# Mutating an antibody Fv against a fructose-specific EIIA protein

The surface covered by this antibody Fv combined helices, bearing both charged and hydrophobic side chains, with neighboring loops. It belonged to the PTS system fructose-specific EIIA component from Bacillota. Nothing was measured: all structures and outcomes came from computational prediction.

Target sequence: MAMFTINNMNMNLEGHTQAEILVSLAELATSLNLVVDRDSLVKDYQEREQESTTGFGNGIAIPHAKSNNVKTAAILFGRSTTDIEWQSLDGKPVNTFISLLVPANEGDVHLKLLAQLSRKLVHQDFVEILKRGDTREVLEIINQAIS

Starting design: VH: DVQLQESGPSLVKPSQTLSLTCSVTGDLDTIGLLSWIRKFPGNRLEYMGYVTSRNKTYYNPSLKSRISITRDTSKNQYYLDLNSVTTEDTATYYCANLGNDYWGQGTLVTVSA VL: DIVLTQSPATLSVTPGNSVSLSCRASQSLEVMLHWYQQKSHESPRLLIKFADVLESGIPSRFSGSGSGTDFTLSINSVETEDFGMYFCQQLFKKLVTFGGGTKLEIK

Folding the sequences together gives this model.
Amino acid sequence: MAMFTINNMNMNLEGHTQAEILVSLAELATSLNLVVDRDSLVKDYQEREQESTTGFGNGIAIPHAKSNNVKTAAILFGRSTTDIEWQSLDGKPVNTFISLLVPANEGDVHLKLLAQLSRKLVHQDFVEILKRGDTREVLEIINQAIS
Amino acid sequence: DVQLQESGPSLVKPSQTLSLTCSVTGDLDTIGLLSWIRKFPGNRLEYMGYVTSRNKTYYNPSLKSRISITRDTSKNQYYLDLNSVTTEDTATYYCANLGNDYWGQGTLVTVSA
Amino acid sequence: DIVLTQSPATLSVTPGNSVSLSCRASQSLEVMLHWYQQKSHESPRLLIKFADVLESGIPSRFSGSGSGTDFTLSINSVETEDFGMYFCQQLFKKLVTFGGGTKLEIK
Repeated sequence: MAMFTINNMNMNLEGHTQAEILVSLAELATSLNLVVDRDSLVKDYQEREQESTTGFGNGIAIPHAKSNNVKTAAILFGRSTTDIEWQSLDGKPVNTFISLLVPANEGDVHLKLLAQLSRKLVHQDFVEILKRGDTREVLEIINQAIS
Repeated sequence: DVQLQESGPSLVKPSQTLSLTCSVTGDLDTIGLLSWIRKFPGNRLEYMGYVTSRNKTYYNPSLKSRISITRDTSKNQYYLDLNSVTTEDTATYYCANLGNDYWGQGTLVTVSA
Repeated sequence: DIVLTQSPATLSVTPGNSVSLSCRASQSLEVMLHWYQQKSHESPRLLIKFADVLESGIPSRFSGSGSGTDFTLSINSVETEDFGMYFCQQLFKKLVTFGGGTKLEIK
């Protein structure tokens, strides 16, 4: 029942566009039985992106969904092999992804996790580990950020 | 380590085009996105739009038929053009890189017959 | 467009006292709200990012809180250099919008 484990990570996400990356993240969520089905989560991601960018900056995006399609609150982590256009706040592409998935009735958990991650994502040391750290390093710092 | 400075006319007549320049000095690699913001009399701020280092633009829909934001990397400059101005366009205009909290000093432009 | 409503419009305070400034959004912003200070004849200065993250170089007497639609900027023990305008700014939608501002002035 941990929100973030090594199984929630894909250090080599397939995809060269935002749409393809969101599909890859939805496939990961589906393989972990976190969601009703892949295509429903892709729609949830896309609807959220249409509201505003989830491109935080410094190469990081935080695609997230609060939805009835999410069975269990969880965090996914991934890295793409190429830079992906995400219309980030700093105008630069992204290649590192932290995805928050929260059931529709857990809005307070959703906001808490976004706030905790936002507090950490402004620190260069944290961002460098997300971009270049190994799976154990990333696991540790994300679990510390949300604890 | 980055400085932004607006320049251009302080007085523009109605129906003309307002053209402003934002000059950038220092480490240009930190500027991924350059925005234009204006402050009206009475302290109301309005976001006008941006251009990115990859030449993607976004314009406030209320201005979209009148506004153009461009850049010239060889001169380290960004440009705002606002067509067909009226007295309602009188404001202090800023260029900014919001992600790093870099702002120009602002330039007051008065639109008056 | 997302409307940000700041209250009060003007806040008079004696230095040394603490104040809270409100920003209320017309829809949820999640945590995508920044706070700026602008003194007379200066450019805006970022104080708080993402509702509650203090910007580097900003005194610790400033703090932010809130999420969703209701956000607060707090100044503990106001100092004379704190007087000026305060704006909230949302980055939830592509069209960035600002609140109408709160003027902090000496009582």

Binder residues are labeled heavy or light and numbered sequentially along each chain. Each variant was compared with the reference, the best design up to that point.

## 1. Light E to H at position 30

Predicted binding with E to H at light position 30 worsened sharply. In CDR-L1, the glutamate had formed a salt bridge with target R48, hydrogen-bonded to target H64, and rested against target H64, L111 and L114. The variant could not be placed reliably, plausibly because histidine lacked the negative charge. The glutamate stayed.

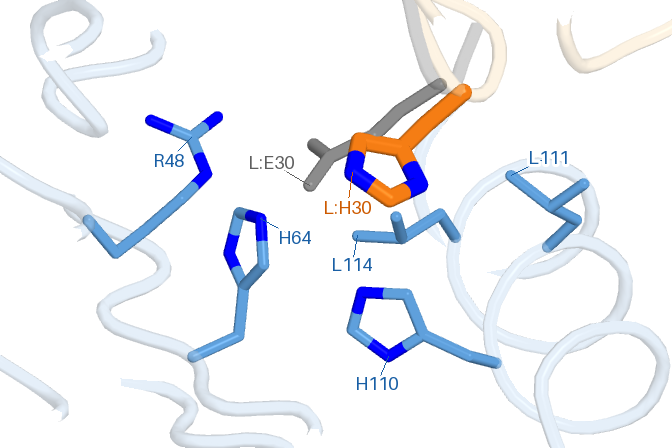
Light E (gray) to H (orange) at position 30, overlaid on the reference pose, with target R48, H64, L111 and L114 in blue. Each close-up shows one of several predicted models, with close polar atoms joined by dashes; a bond that most other predictions lack is treated as absent in the text.

## 2. Light K to N at position 93

Under K to N at light position 93, computed affinity went down. This CDR-L3 lysine had lain against target E51 and paired with its charge. The shorter, neutral asparagine could not form that salt bridge, but an uncertain pose left this explanation tentative. The reference was unchanged.

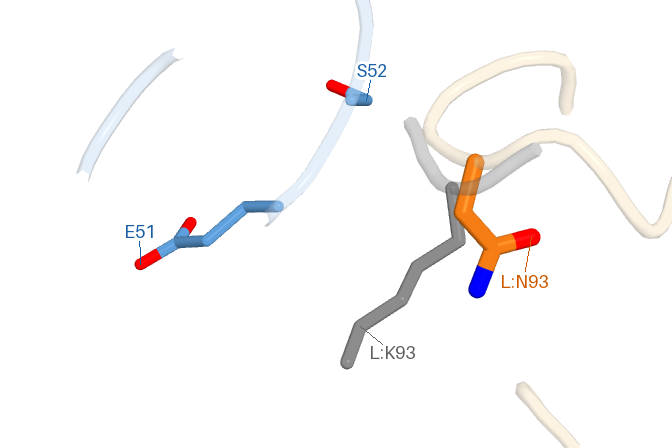
Light K to N at position 93, with target E51 and S52.

## 3. Heavy L to Y at position 33

The next mutation was L to Y at heavy position 33. Modeled affinity was neither clearly raised nor lowered. The CDR-H1 leucine had touched target D90 and G91. Tyrosine kept both contacts and reached target L89, hydrogen-bonding to its backbone. The extra contacts brought no evident benefit, so leucine remained.

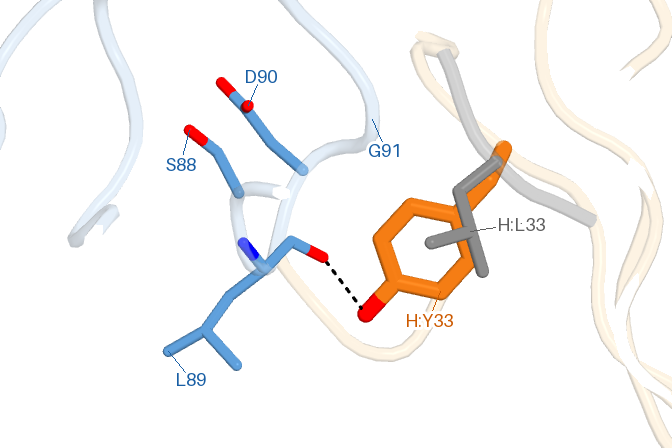
Heavy L to Y at position 33, with target L89, D90 and G91.

## 4. Light E to R at position 30

Carrying E to R at light position 30, the binder was severely impaired in predicted binding. No dependable pose emerged. Arginine probably replaced the attraction to target R48 with repulsion and, like histidine, removed the carboxylate that had engaged target H64. The variant was discarded.

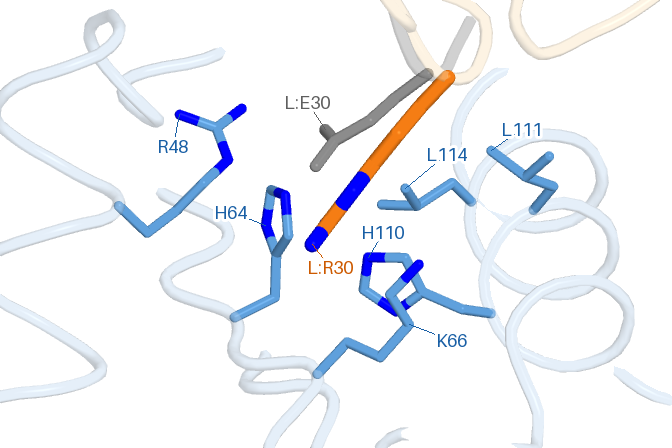
Light E to R at position 30, overlaid on the reference pose, with target R48, H64 and K66.

## 5. Light F to M at position 50

Per the model, F to M at light position 50 probably left recognition intact. The CDR-L2 phenylalanine had contacted target F56 and S118, whereas methionine met only F56. A flexible hydrophobic side chain apparently sufficed, but it offered no advantage and was not adopted.

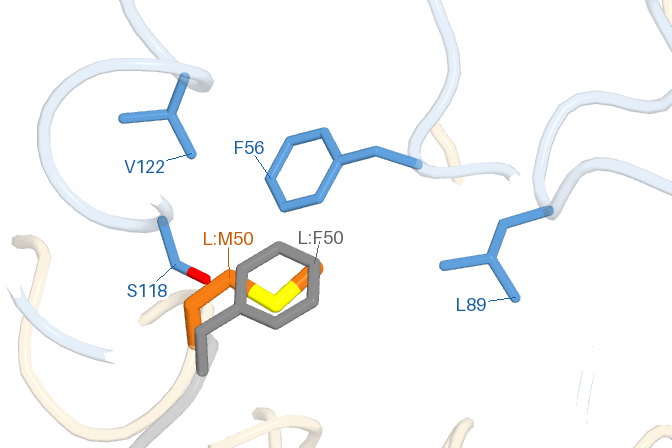
Light F to M at position 50, with target F56 and S118.

## 6. Light K to S at position 93

Computed binding with K to S at light position 93 held. Serine gave up the salt bridge to target E51 and only grazed target S52, while light K49 lost contact with target V122. The salt bridge thus seemed dispensable, and its loss alone could not explain the asparagine result. Lysine was retained.

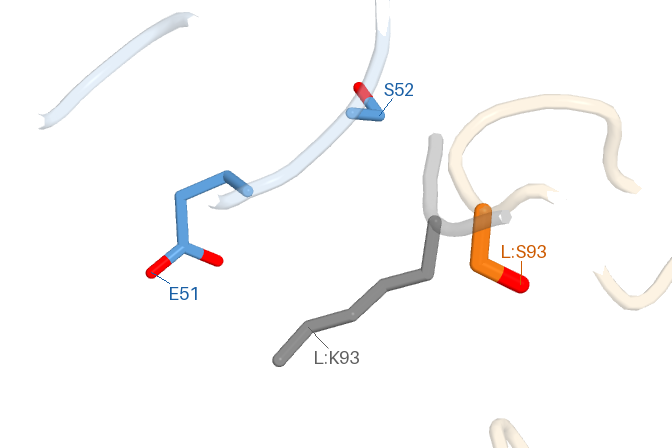
Light K to S at position 93, with target E51 and S52.

## 7. Heavy R to Y at position 54

Under R to Y at heavy position 54, predicted affinity fell. This CDR-H2 arginine had formed a salt bridge with target E85. Neutral tyrosine may have suited that acidic neighbor less well, although the variant's placement was uncertain. Arginine stayed.

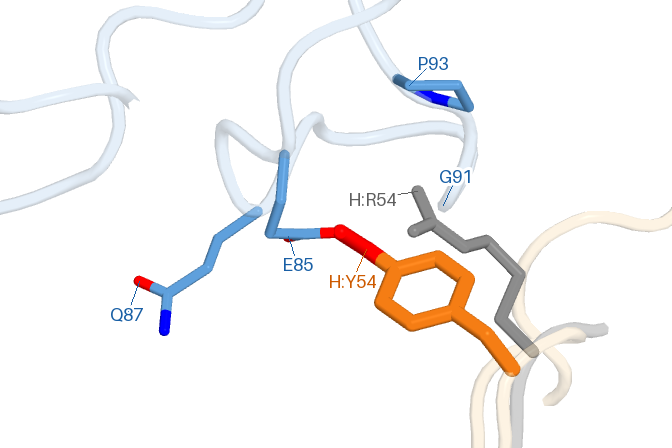
Heavy R to Y at position 54, with target E85 and Q87.

## 8. Light K to H at position 94

This variant had K to H at light position 94. Relative to the reference, its expected affinity was lowered. The CDR-L3 lysine had merely brushed target Q87, and histidine yielded no reliable pose, so the contacts did not explain the decline. The mutation was dropped.

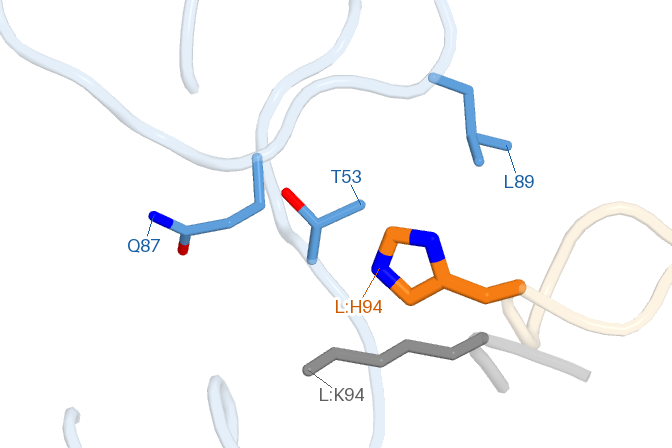
Light K to H at position 94, with target T53, Q87 and L89.

## 9. Light K to V at position 93

Carrying K to V at light position 93, the binder was impaired in modeled binding. Its pose was too uncertain to show what replaced the contact with target E51. Since serine had been tolerated, valine's branched, nonpolar shape was a likelier cause than lost charge alone. The starting design remained the reference.

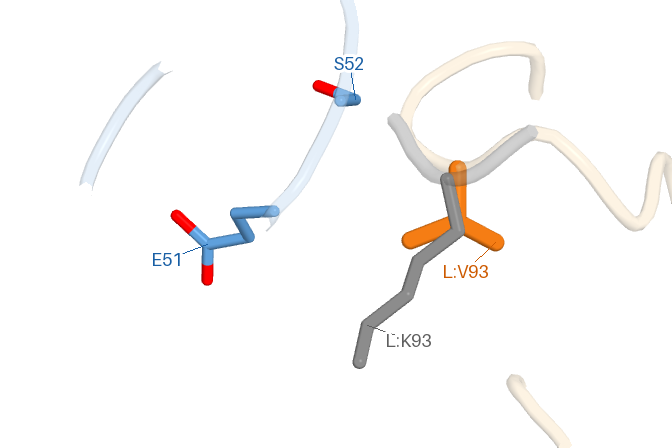
Light K to V at position 93, with target E51 and S52.

## 10. Heavy S to Y at position 53

According to the model, S to Y at heavy position 53 probably enhanced recognition. The CDR-H2 serine had scarcely reached target G91, whereas tyrosine lay against target K92. An aromatic ring can cover lysine's hydrocarbon stem, which may have outweighed the loss of contact between light V53 and target V122. This variant became the reference.

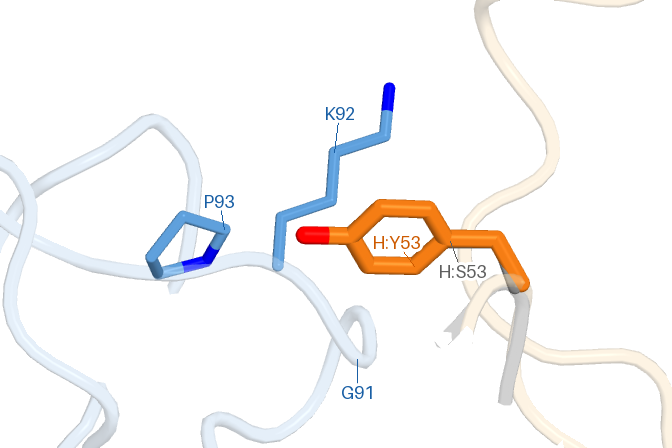
Heavy S to Y at position 53, with target G91, K92 and P93.

## 11. Light K to N at position 93

On the new reference, predicted binding with K to N at light position 93 held steady. Here the lysine had hydrogen-bonded to the backbone of target E51 instead of forming a salt bridge, and asparagine only skimmed target E51 and S52. The mutation's cost apparently depended on the surrounding design. Lysine was kept.

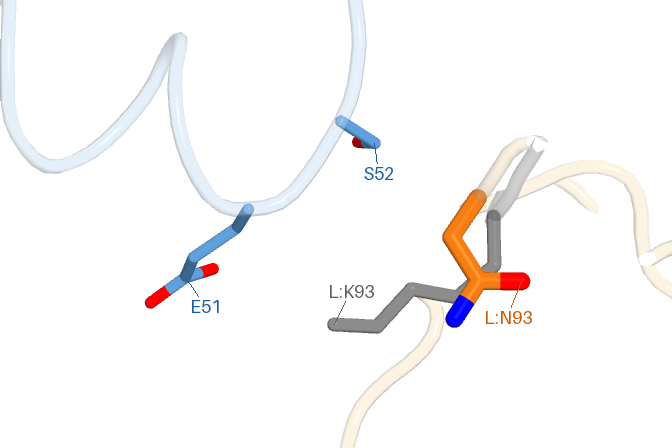
Light K to N at position 93, with target E51 and S52.

## 12. Light K to R at position 49

Under K to R at light position 49, modeled affinity went down. At this framework position, both side chains were positively charged and both leaned on target V122, so the contacts offered no explanation. The reference stood.

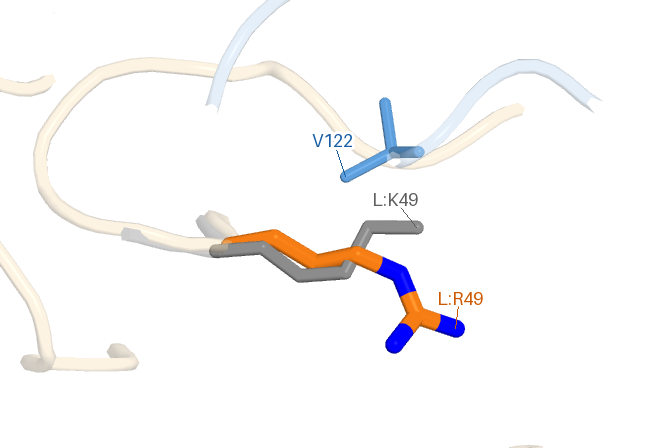
Light K to R at position 49, with target V122.

## 13. Heavy L to R at position 33

Next came L to R at heavy position 33, which raised predicted affinity. Leucine had by then contacted only target D90. Arginine spread across target L89, D90 and G91, hydrogen-bonded to the L89 backbone, and formed a backbone-to-backbone hydrogen bond with D90. Tyrosine had made similar contacts on the earlier reference without benefit, so the additional backbone bond or the positive charge near target D90 may have mattered. The mutation was carried forward.

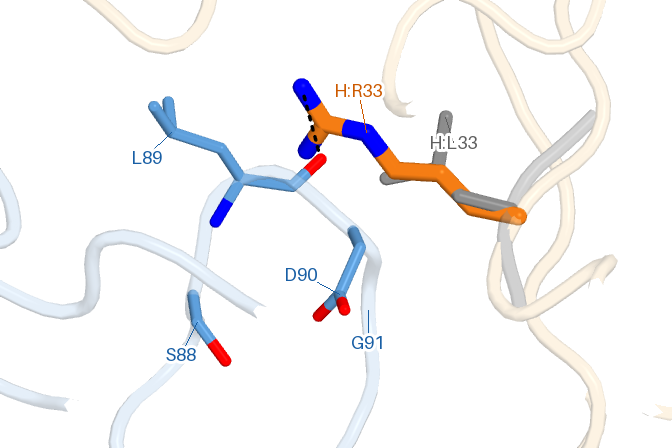
Heavy L to R at position 33, with target L89, D90 and G91.

## 14. Heavy T to K at position 30

Carrying T to K at heavy position 30, the binder was essentially unchanged in computed binding. Both residues made only glancing contact with target K92, suggesting that this CDR-H1 position was peripheral. Threonine remained.

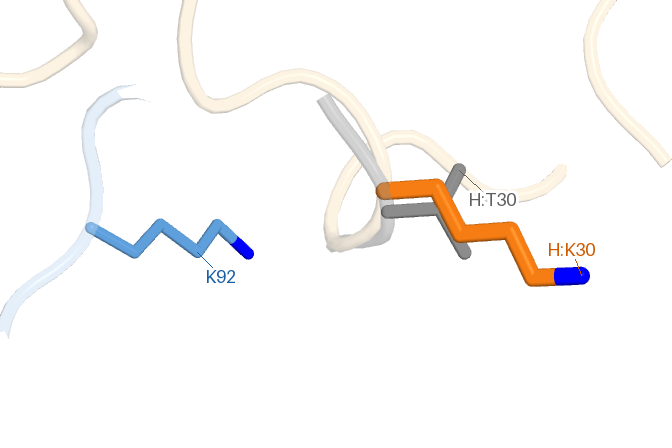
Heavy T to K at position 30, with target K92.

## 15. Heavy G to Y at position 99

Per the model, G to Y at heavy position 99 probably enhanced recognition greatly. The CDR-H3 glycine had made no consistent contact. Tyrosine settled against target G57, N58, L89 and D90 and hydrogen-bonded to target N58 and the backbone of target F56. Light L91 also regained contact with target L89. The ring appeared to fill a space between two target loops, and the mutation was kept.

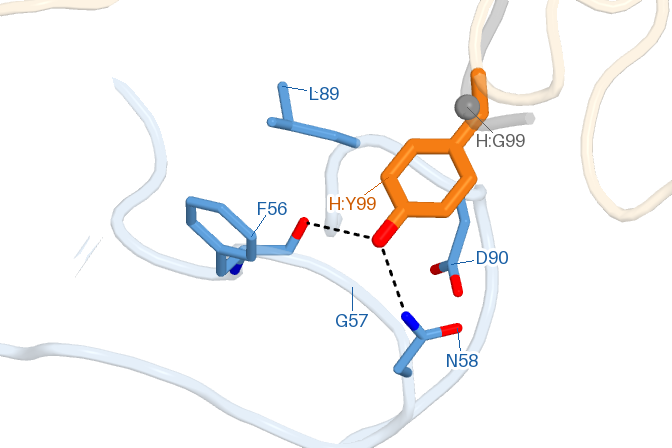
Heavy G to Y at position 99, with target F56, G57, N58, L89 and D90.

## The final design and what the target favored

The best design carried three heavy mutations: L to R at position 33, S to Y at position 53 and G to Y at position 99. It was predicted to bind far better than the start, with a confidently modeled interface.

Final design: VH: DVQLQESGPSLVKPSQTLSLTCSVTGDLDTIGRLSWIRKFPGNRLEYMGYVTYRNKTYYNPSLKSRISITRDTSKNQYYLDLNSVTTEDTATYYCANLYNDYWGQGTLVTVSA VL: DIVLTQSPATLSVTPGNSVSLSCRASQSLEVMLHWYQQKSHESPRLLIKFADVLESGIPSRFSGSGSGTDFTLSINSVETEDFGMYFCQQLFKKLVTFGGGTKLEIK

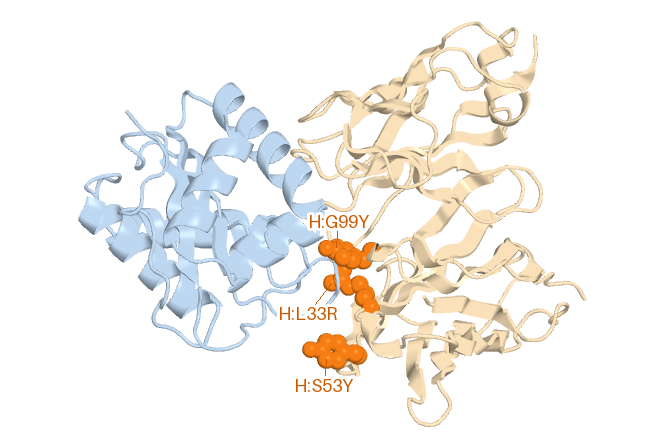
The final complex, with the target pale blue, the binder pale orange and the mutated side chains as orange spheres.

The predictions favored large heavy-chain residues along the target loop from S88 to K92. Heavy Y99, combining an aromatic ring with hydrogen bonding, gave the largest gain. Heavy Y53 covered target K92, and the long, basic heavy R33 ended with a hydrogen bond to the backbone of target S88 in place of its earlier contacts.

On the light chain, the predictions strongly favored acidic E30 facing target R48 and H64. Light position 50 accepted either phenylalanine or methionine against target F56. Further contacts, untested by mutation, included light V31, V53, L91 and F92 packing against the target and a salt bridge from light D52 to target R119.

The predictions disfavored histidine or arginine at light position 30 most strongly, followed by tyrosine at heavy position 54, arginine at light position 49 and histidine at light position 94. Light position 93 tolerated serine but not valine, and accepted asparagine only once heavy Y53 was present.